Side-chain swaps in a minibinder against a protein-tyrosine-phosphatase

The surface covered by the binder lay on a protein-tyrosine-phosphatase from the PVC group of bacteria. It took in the target's last helix and tail, along with a neighboring strand and short helix, and combined exposed hydrophobic side chains with acidic ones. The binder, a helical protein of 86 residues, met it mainly through helices 1 and 4.

Target sequence: MPKKRILFLCTGNVCRSPMAEYLLRDRLGRDSGWDVESAGLSTCNGMPASGAAIIALRELNIDMKAHLSRPVSRELVDSASLIVVMTASHLTQLRAMYPLVVEKSFLLKSFTPNGRGGDVEDPIGASVEVYCGIRDEIEEALPELISFVKSLESE

Starting binder: HESPEEKKKRVKKFRKKFTKYAKKRIGKASPEDAKEMRKALKIFKDGEGKDPNEAIEKLRDFRKNFPEGNVKFFIEVIILAIFLMQ

Structure prediction before any mutation:
Amino acid sequence: MPKKRILFLCTGNVCRSPMAEYLLRDRLGRDSGWDVESAGLSTCNGMPASGAAIIALRELNIDMKAHLSRPVSRELVDSASLIVVMTASHLTQLRAMYPLVVEKSFLLKSFTPNGRGGDVEDPIGASVEVYCGIRDEIEEALPELISFVKSLESE
Amino acid sequence: HESPEEKKKRVKKFRKKFTKYAKKRIGKASPEDAKEMRKALKIFKDGEGKDPNEAIEKLRDFRKNFPEGNVKFFIEVIILAIFLMQ
């Protein structure tokens, strides 16, 4: 069976979605049954992750310097088993662009322990401290997200 | 190329794993939500060995009662699991 794929989306694919990608990939490990990817709803190819995002993940010994932004495409959304977005607005935009992904697209913070949802705010232009807060918000959702994706693995 | 026997084994193992996850999530929910989530899980379990579209239709209909919140999210998680078993 081919590996299943998680696709994280945000607007620019230089802050939130690549932090989620690198955090989850690190937590899942190399031999998981999942490929972890990210893309942007409104971005260009080839932009590096923001310096503040790189610093925020380096505190956890995760190196994201190799990350380069890319726009979402039909190929990426079709190949994804699960799509996870950062805001309710992202979810609305994604589903308008690709109506067939409705039942495989989810808001990241729906995976938080209390299940309330909410948005991961855009940290653009903010301090490293704000980026670390965003990293921590993403991390809060990861235990439940990992539990869910592991429940979907074939042997 | 997966044989029918291999698919049946894979789907059975998948359903067991997912049911364990689903029960764990129900255990974390409020009593009110857990009651409704157990109904959604029953729809999933009753669909074993049947046309997956029947369970999906029942889950979509049940979802209409929950415009937002934890029960809606749980129902959507089950629907995705059914799609990925195929």
């Amino acid at each position: 069976m081919p590996k299943k794929r998680i696709l994280f989306l945000c607007t620019g694919n230089v802050c939130r979605s690549p932090m989620a990608e690198y955090l989850l990939r690190d937590r899942l490990g190399r031999d998981s049954g999942w490929d972890v990817e990210s893309a942007g709803l409104s971005t260009c190819n080839g932009m590096p992750a923001s310096g503040a995002a790189i610093i925020a993940l380096r505190e956890l010994n995760i190196d994201m310097k190799a990350h380069l932004s890319r726009p979402v495409s039909r190929e990426l959304v079709d190949s994804a088993s699960l799509i996870v977005v950062m805001t309710a607005s992202h979810l609305t935009q994604l589903r308008a662009m690709y109506p067939l992904v409705v039942e495989k697209s989810f808001l990241l913070k729906s995976f938080t322990p209390n299940g309330r949802g909410g948005d991961v705010e855009d940290p653009i232009g903010a301090s490293v401290e704000v980026y670390c807060g965003i990293r921590d918000e993403i991390e809060e959702a990861l235990p439940e997200l990992i539990s869910f994706v592991k429940s979907l693995e074939s042997e | 190329h997966e044989s029918p026997e291999e698919k049946k084994k894979r789907v059975k193992k998948f359903r067991k794993k997912f049911t364990k996850y689903a029960k764990k999530r129900i255990g974390k929910a409020s009593p009110e939500d857990a009651k409704e989530m157990r109904k959604a899980l029953k729809i999933f379990k009753d669909g074993e060995g049947k046309d997956p579209n029947e369970a999906i239709e029942k889950l979509r209909d049940f979802r209409k009662n929950f415009p937002e919140g934890n029960v809606k999210f749980f129902i959507e998680v089950i629907i995705l699991a059914i799609f990925l078993m195929q």

Each mutant was made from the best design so far, called the parent, and compared with it. Structures and outcomes alike were computed rather than measured, so every verdict on binding is a prediction from a modeled interface.

The predicted effect of Y21F, in binder helix 1, was favorable. The tyrosine had packed against target S147, F148 and S151 and hydrogen-bonded to E144. Phenylalanine gave up the bond but kept the packing, suggesting that the ring mattered and that the hydroxyl did not repay the cost of shedding its water. This mutant became the parent.

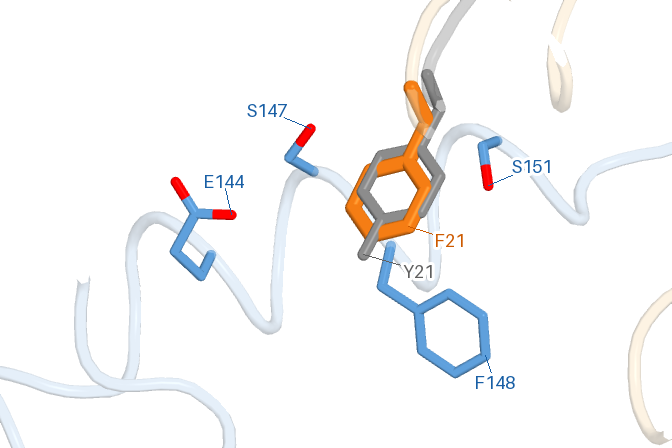
Y21F beside target E144, S147, F148 and S151, with the old side chain gray, the new one orange and target residues blue. These views use one predicted model apiece and draw its polar contacts as dashes; a bond that most other predictions lack is treated as absent in the text.

When I79N was introduced into helix 4, predicted binding declined sharply. Isoleucine had rested against target E103, which asparagine hardly reached. Binder R60 and R63 also lost their salt bridges to E103, and binder K17 its hydrogen bond to the backbone of target E153. These wider losses may have mattered more than the local one. The parent was retained.

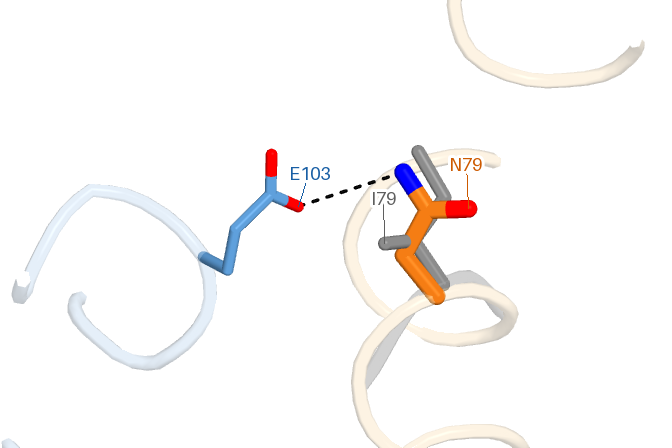
I79N beside target E103.

The E76N mutant, also altered in helix 4, outperformed the parent in predicted binding. Glutamate had packed against target F106, whereas asparagine touched both F106 and E103. Removing a negative charge near the acidic E103 plausibly eased repulsion, even though binder F18 lost contact with target F148. The swap was carried forward alongside Y21F.

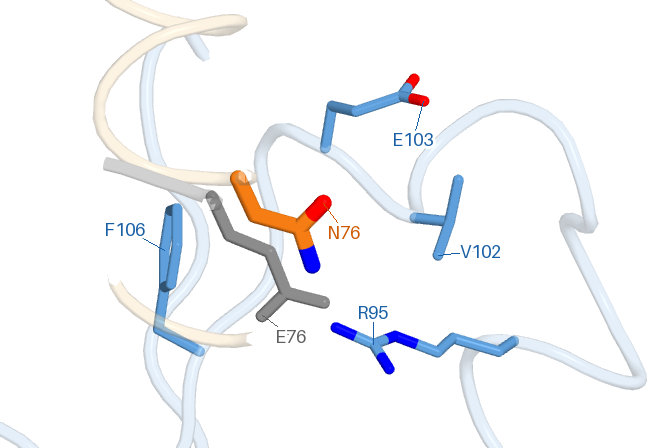
E76N with target R95, V102, E103 and F106.

At the next position along, V77M had a favorable effect on modeled binding. Valine had touched target F106 and F148. The longer, flexible methionine reached F111 as well, and binder F18 regained its contact with F148. Better filling of the space among these aromatic rings was the likely benefit. The parent now carried Y21F, E76N and V77M.

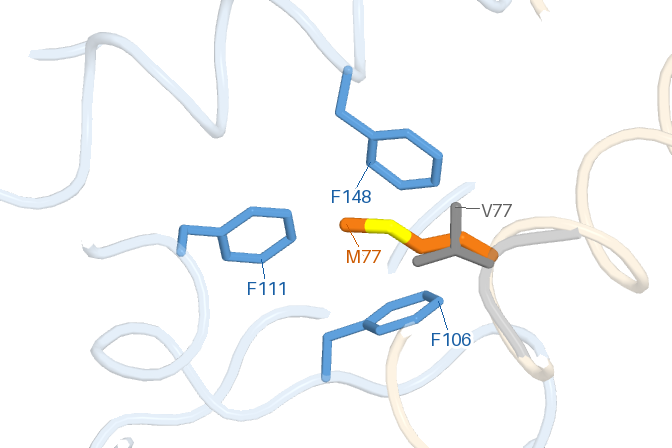
V77M with target F106, F111 and F148.

With K17Q in helix 1, predicted binding held steady. Lysine had packed on target S151 and hydrogen-bonded to the backbone of E153. Glutamine did both and added a bond to the backbone of S151. The positive charge thus appeared dispensable, but the extra bond brought no advantage, and the parent stayed.

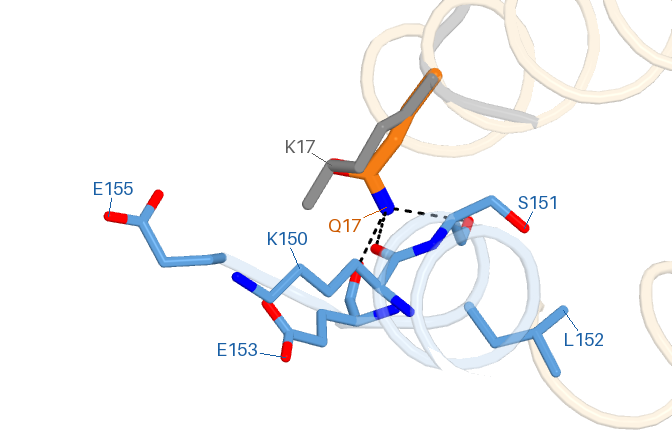
K17Q near target S151, L152 and E153.

The I79N mutant, remade from the current parent, matched it in predicted binding and was not kept. This time asparagine packed against target E103 as isoleucine had, and the salt bridges survived. The cost of the swap therefore seemed to depend on its surroundings, although which of the intervening swaps, E76N or V77M, might have cushioned it was not established.

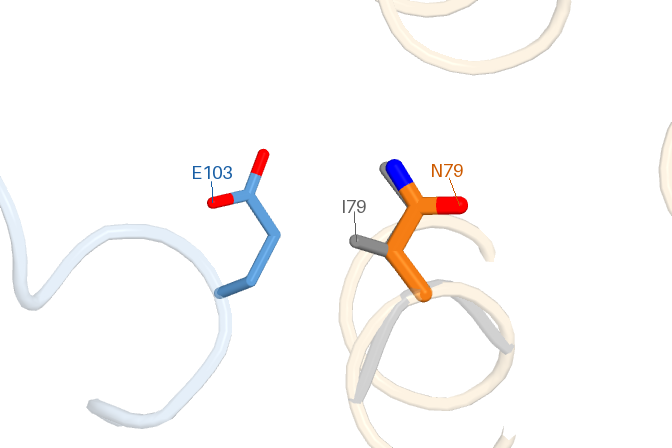
I79N and target E103.

The effect of L80F, in helix 4, was predicted to be detrimental. Leucine had fitted against target K104, F106 and F148, and phenylalanine additionally reached S81, L82 and L152. Some contacts appeared elsewhere too, but binder N76 lost E103 and F106, and binder M77 lost F106. The larger ring probably displaced its neighbors from a good fit, so leucine was retained.

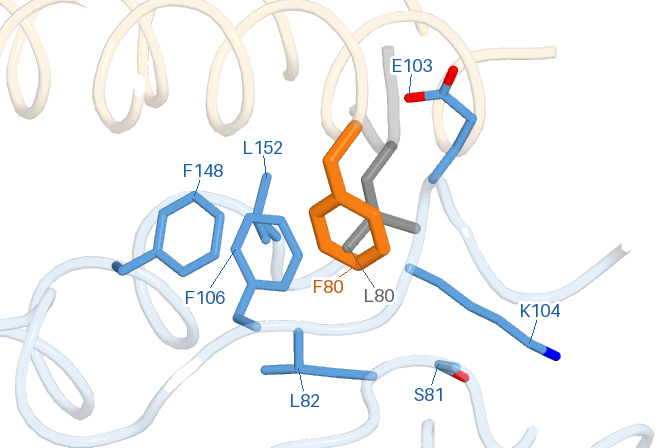
L80F among target S81, L82, K104, F106, F148 and L152.

When E68W was placed in a binder loop, modeled binding stayed level. Glutamate had only grazed target R95, while tryptophan lay against R95 and V102. Among other shifts, binder F73 gained target L91 and L107 but lost F111. Extra packing at this edge produced no net benefit, and the swap was dropped.

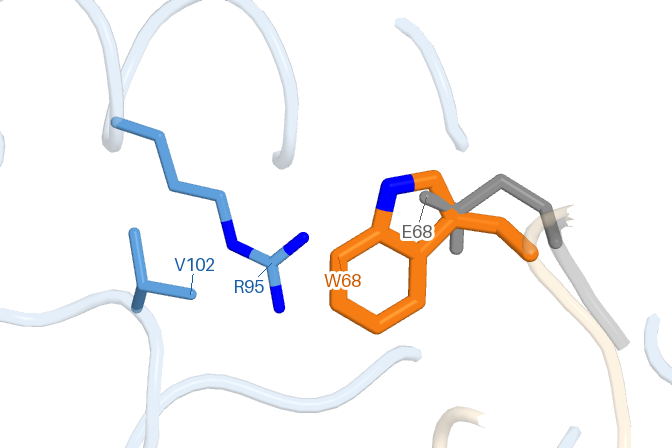
E68W beside target R95 and V102.

The F14I mutant, changed in helix 1, was computed to bind about as well as the parent, which remained in place. Phenylalanine had packed on target L152, and isoleucine touched E153 and S154 as well. Binder K13 and K17 gained hydrogen bonds to the target backbone, while binder L84 lost L152. An aromatic ring did not seem necessary here.

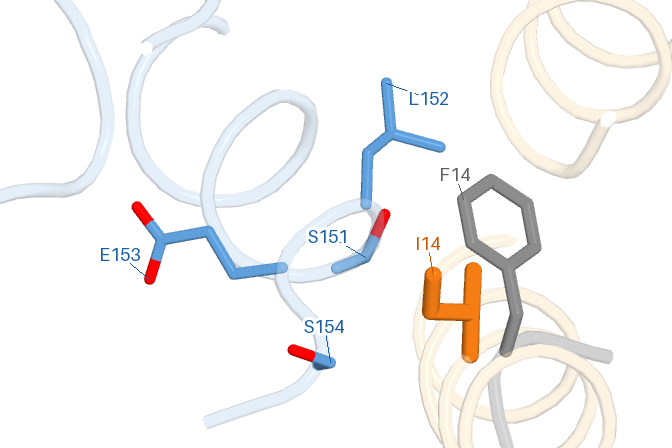
F14I near target L152, E153 and S154.

In helix 4, F73Y had a neutral effect on predicted binding and was set aside. Phenylalanine had contacted target F106, S110 and F111, but tyrosine kept only S110. That losing both aromatic partners cost so little suggested that these contacts contributed less than their appearance implied.

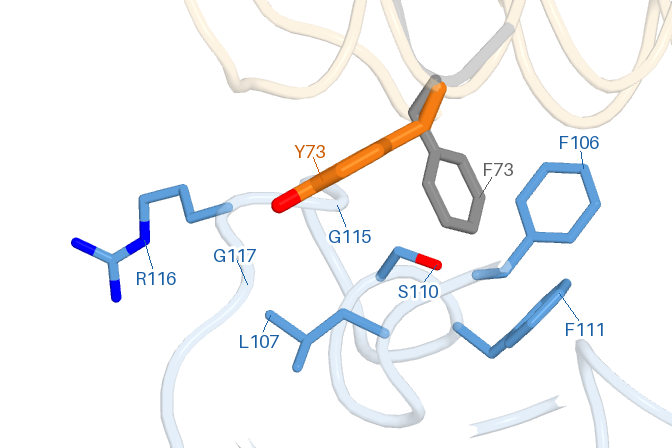
F73Y with target F106, L107, S110 and F111.

On introduction of F14Q, predicted binding again held steady, leaving the parent unchanged. Glutamine replaced packing on target L152 with a hydrogen bond to its backbone, and lay against E153 and S154. Binder K72 also came near the like-charged target R95. The position facing the tail apparently accepted polar as well as hydrophobic side chains.

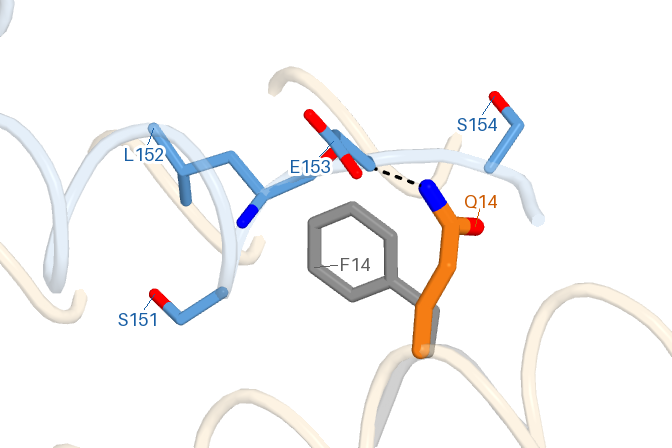
F14Q near target L152, E153 and S154.

The K17R mutant paralleled the parent in modeled binding and was not adopted. Arginine preserved lysine's packing on target S151 and its bond to the E153 backbone, and added a bond to the E155 backbone. As with glutamine, an additional hydrogen bond earned nothing, perhaps because water served this end of the chain equally well.

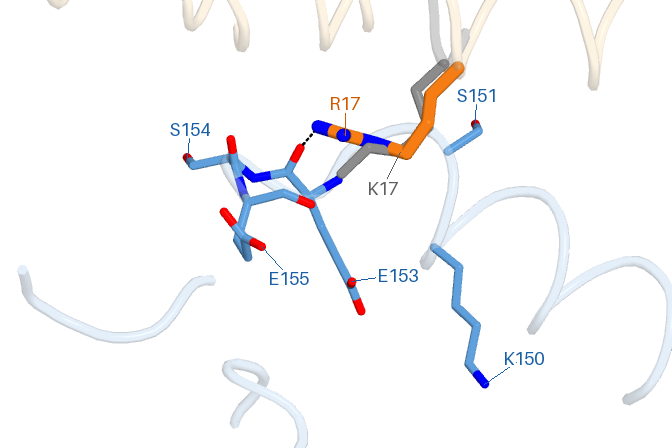
K17R near target S151, E153 and E155.

The predicted effect of F73I was neutral. Isoleucine kept the contacts with target F106 and S110 but lost F111, while binder F14 picked up target E153. This agreed with the tyrosine result in suggesting that position 73 need not reach F111. The parent kept its phenylalanine.

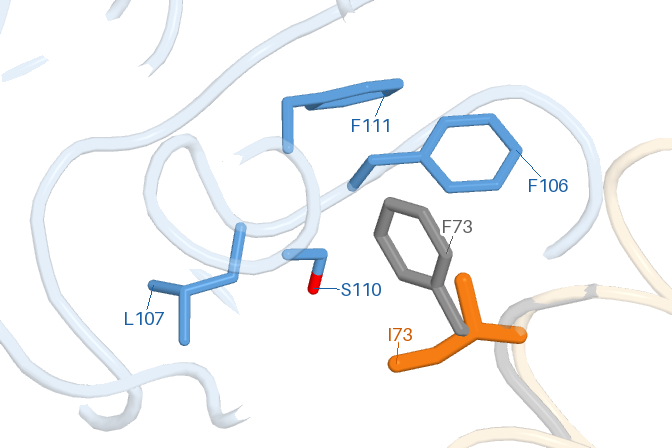
F73I with target F106, S110 and F111.

When K28R was made in helix 1, computed binding was essentially unchanged. Lysine and arginine each formed a salt bridge with target E144, so either positive group appeared adequate. Lysine stayed.

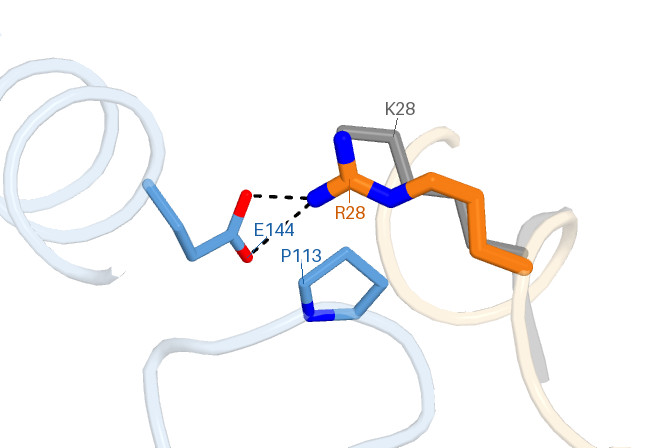
K28R with target P113 and E144.

The F21W mutant underperformed the parent in predicted binding and was discarded. Tryptophan retained the packing on target S147, F148 and S151 and added a hydrogen bond to S147, but binder F18 lost F148. The bulkier ring may have crowded the site. Both tyrosine and tryptophan had made a hydrogen bond here, yet both fared worse than the smaller, wholly nonpolar phenylalanine.

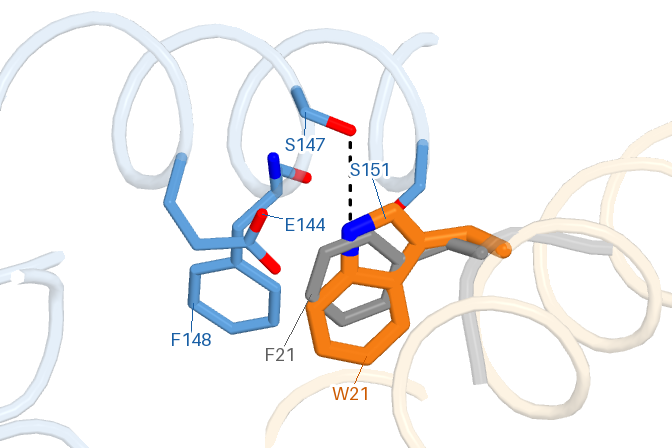
F21W beside target E144, S147, F148 and S151.

The effect of A81L, in helix 4, was detrimental to predicted binding. Alanine had scarcely touched target L152, whereas leucine packed against it, and binder F14 gained target E153 and S154. The contacts did not explain the decline, though strain from a larger side chain was one possibility. Alanine was retained.

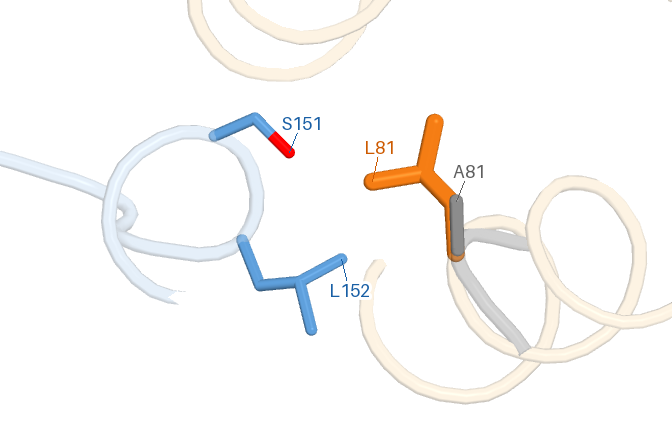
A81L beside target S151 and L152.

With F73E, modeled binding remained about the same, and the parent stood. Glutamate abandoned the packing on target F106, S110 and F111 for a salt bridge with R95. Elsewhere, binder K72 approached R95, F14 gained target E153, and F18 lost target F148. The bridge may have offset some losses, but tyrosine and isoleucine had been tolerated without it, pointing to a broadly permissive position.

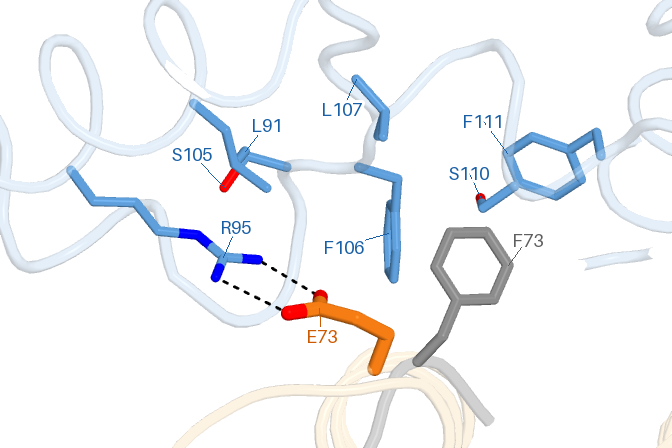
F73E with target R95, F106, S110 and F111.

The K17N mutant was on a par with the parent in predicted binding and was not kept. The shorter asparagine only brushed target S151 and lost the bond to the E153 backbone, while binder L84 lost target K4. Since neither adding nor removing hydrogen bonds at position 17 mattered much, its grip on the tail probably contributed little.

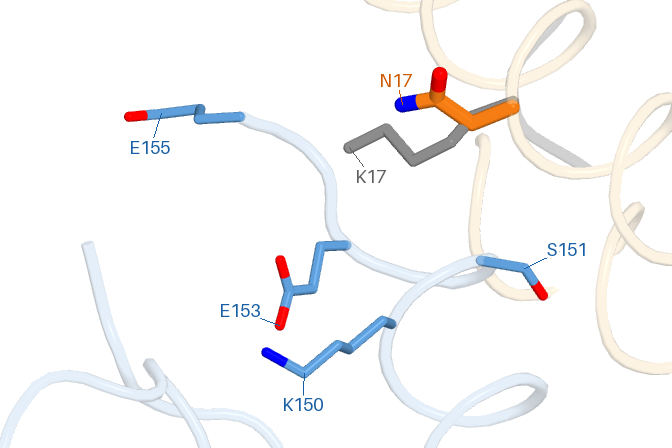
K17N near target S151 and E153.

The best design overall carried Y21F, E76N and V77M. Its modeled interface was a confident one, and its predicted binding was far better than that of the starting binder.

Final binder: HESPEEKKKRVKKFRKKFTKFAKKRIGKASPEDAKEMRKALKIFKDGEGKDPNEAIEKLRDFRKNFPEGNVKFFINMIILAIFLMQ

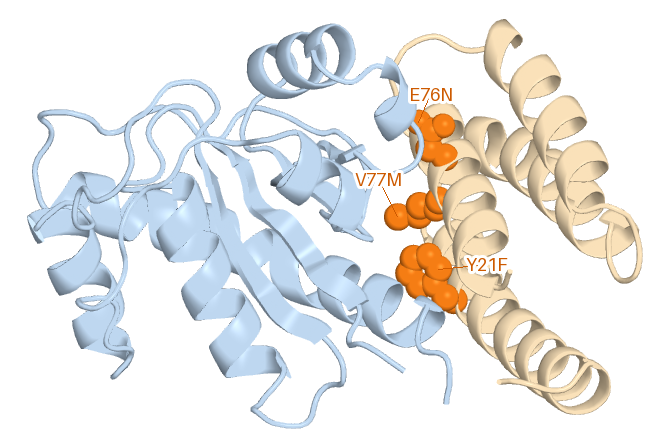
The final complex, with the target pale blue, the binder pale orange and the side chains that differ from the start as orange spheres.

Taken together, the predictions favored closely fitted hydrophobic side chains over target F106, F111, F148 and L152. Binder F21, M77 and L80 appeared to carry this core, with F18 and L84 alongside. Position 21 was best served by phenylalanine, position 77 by the reach of methionine, and position 80 by leucine. Extra bulk in the form of W21, F80 or L81 was disfavored, even when it added contacts.

Around the core, the predictions favored neutral asparagine over glutamate at binder position 76, near target E103. The final model also paired binder R60 and R63 with E103, and binder R25 and K28 with target E144, although of these only K28 was varied, and it kept its charge. Isoleucine was the safer choice at 79, where asparagine was tolerated in one parent and very costly in another. Positions 14, 17, 68 and 73 accepted every replacement tried without a clear gain, so the predictions favored refining the fit of the core over adding contacts at its edges.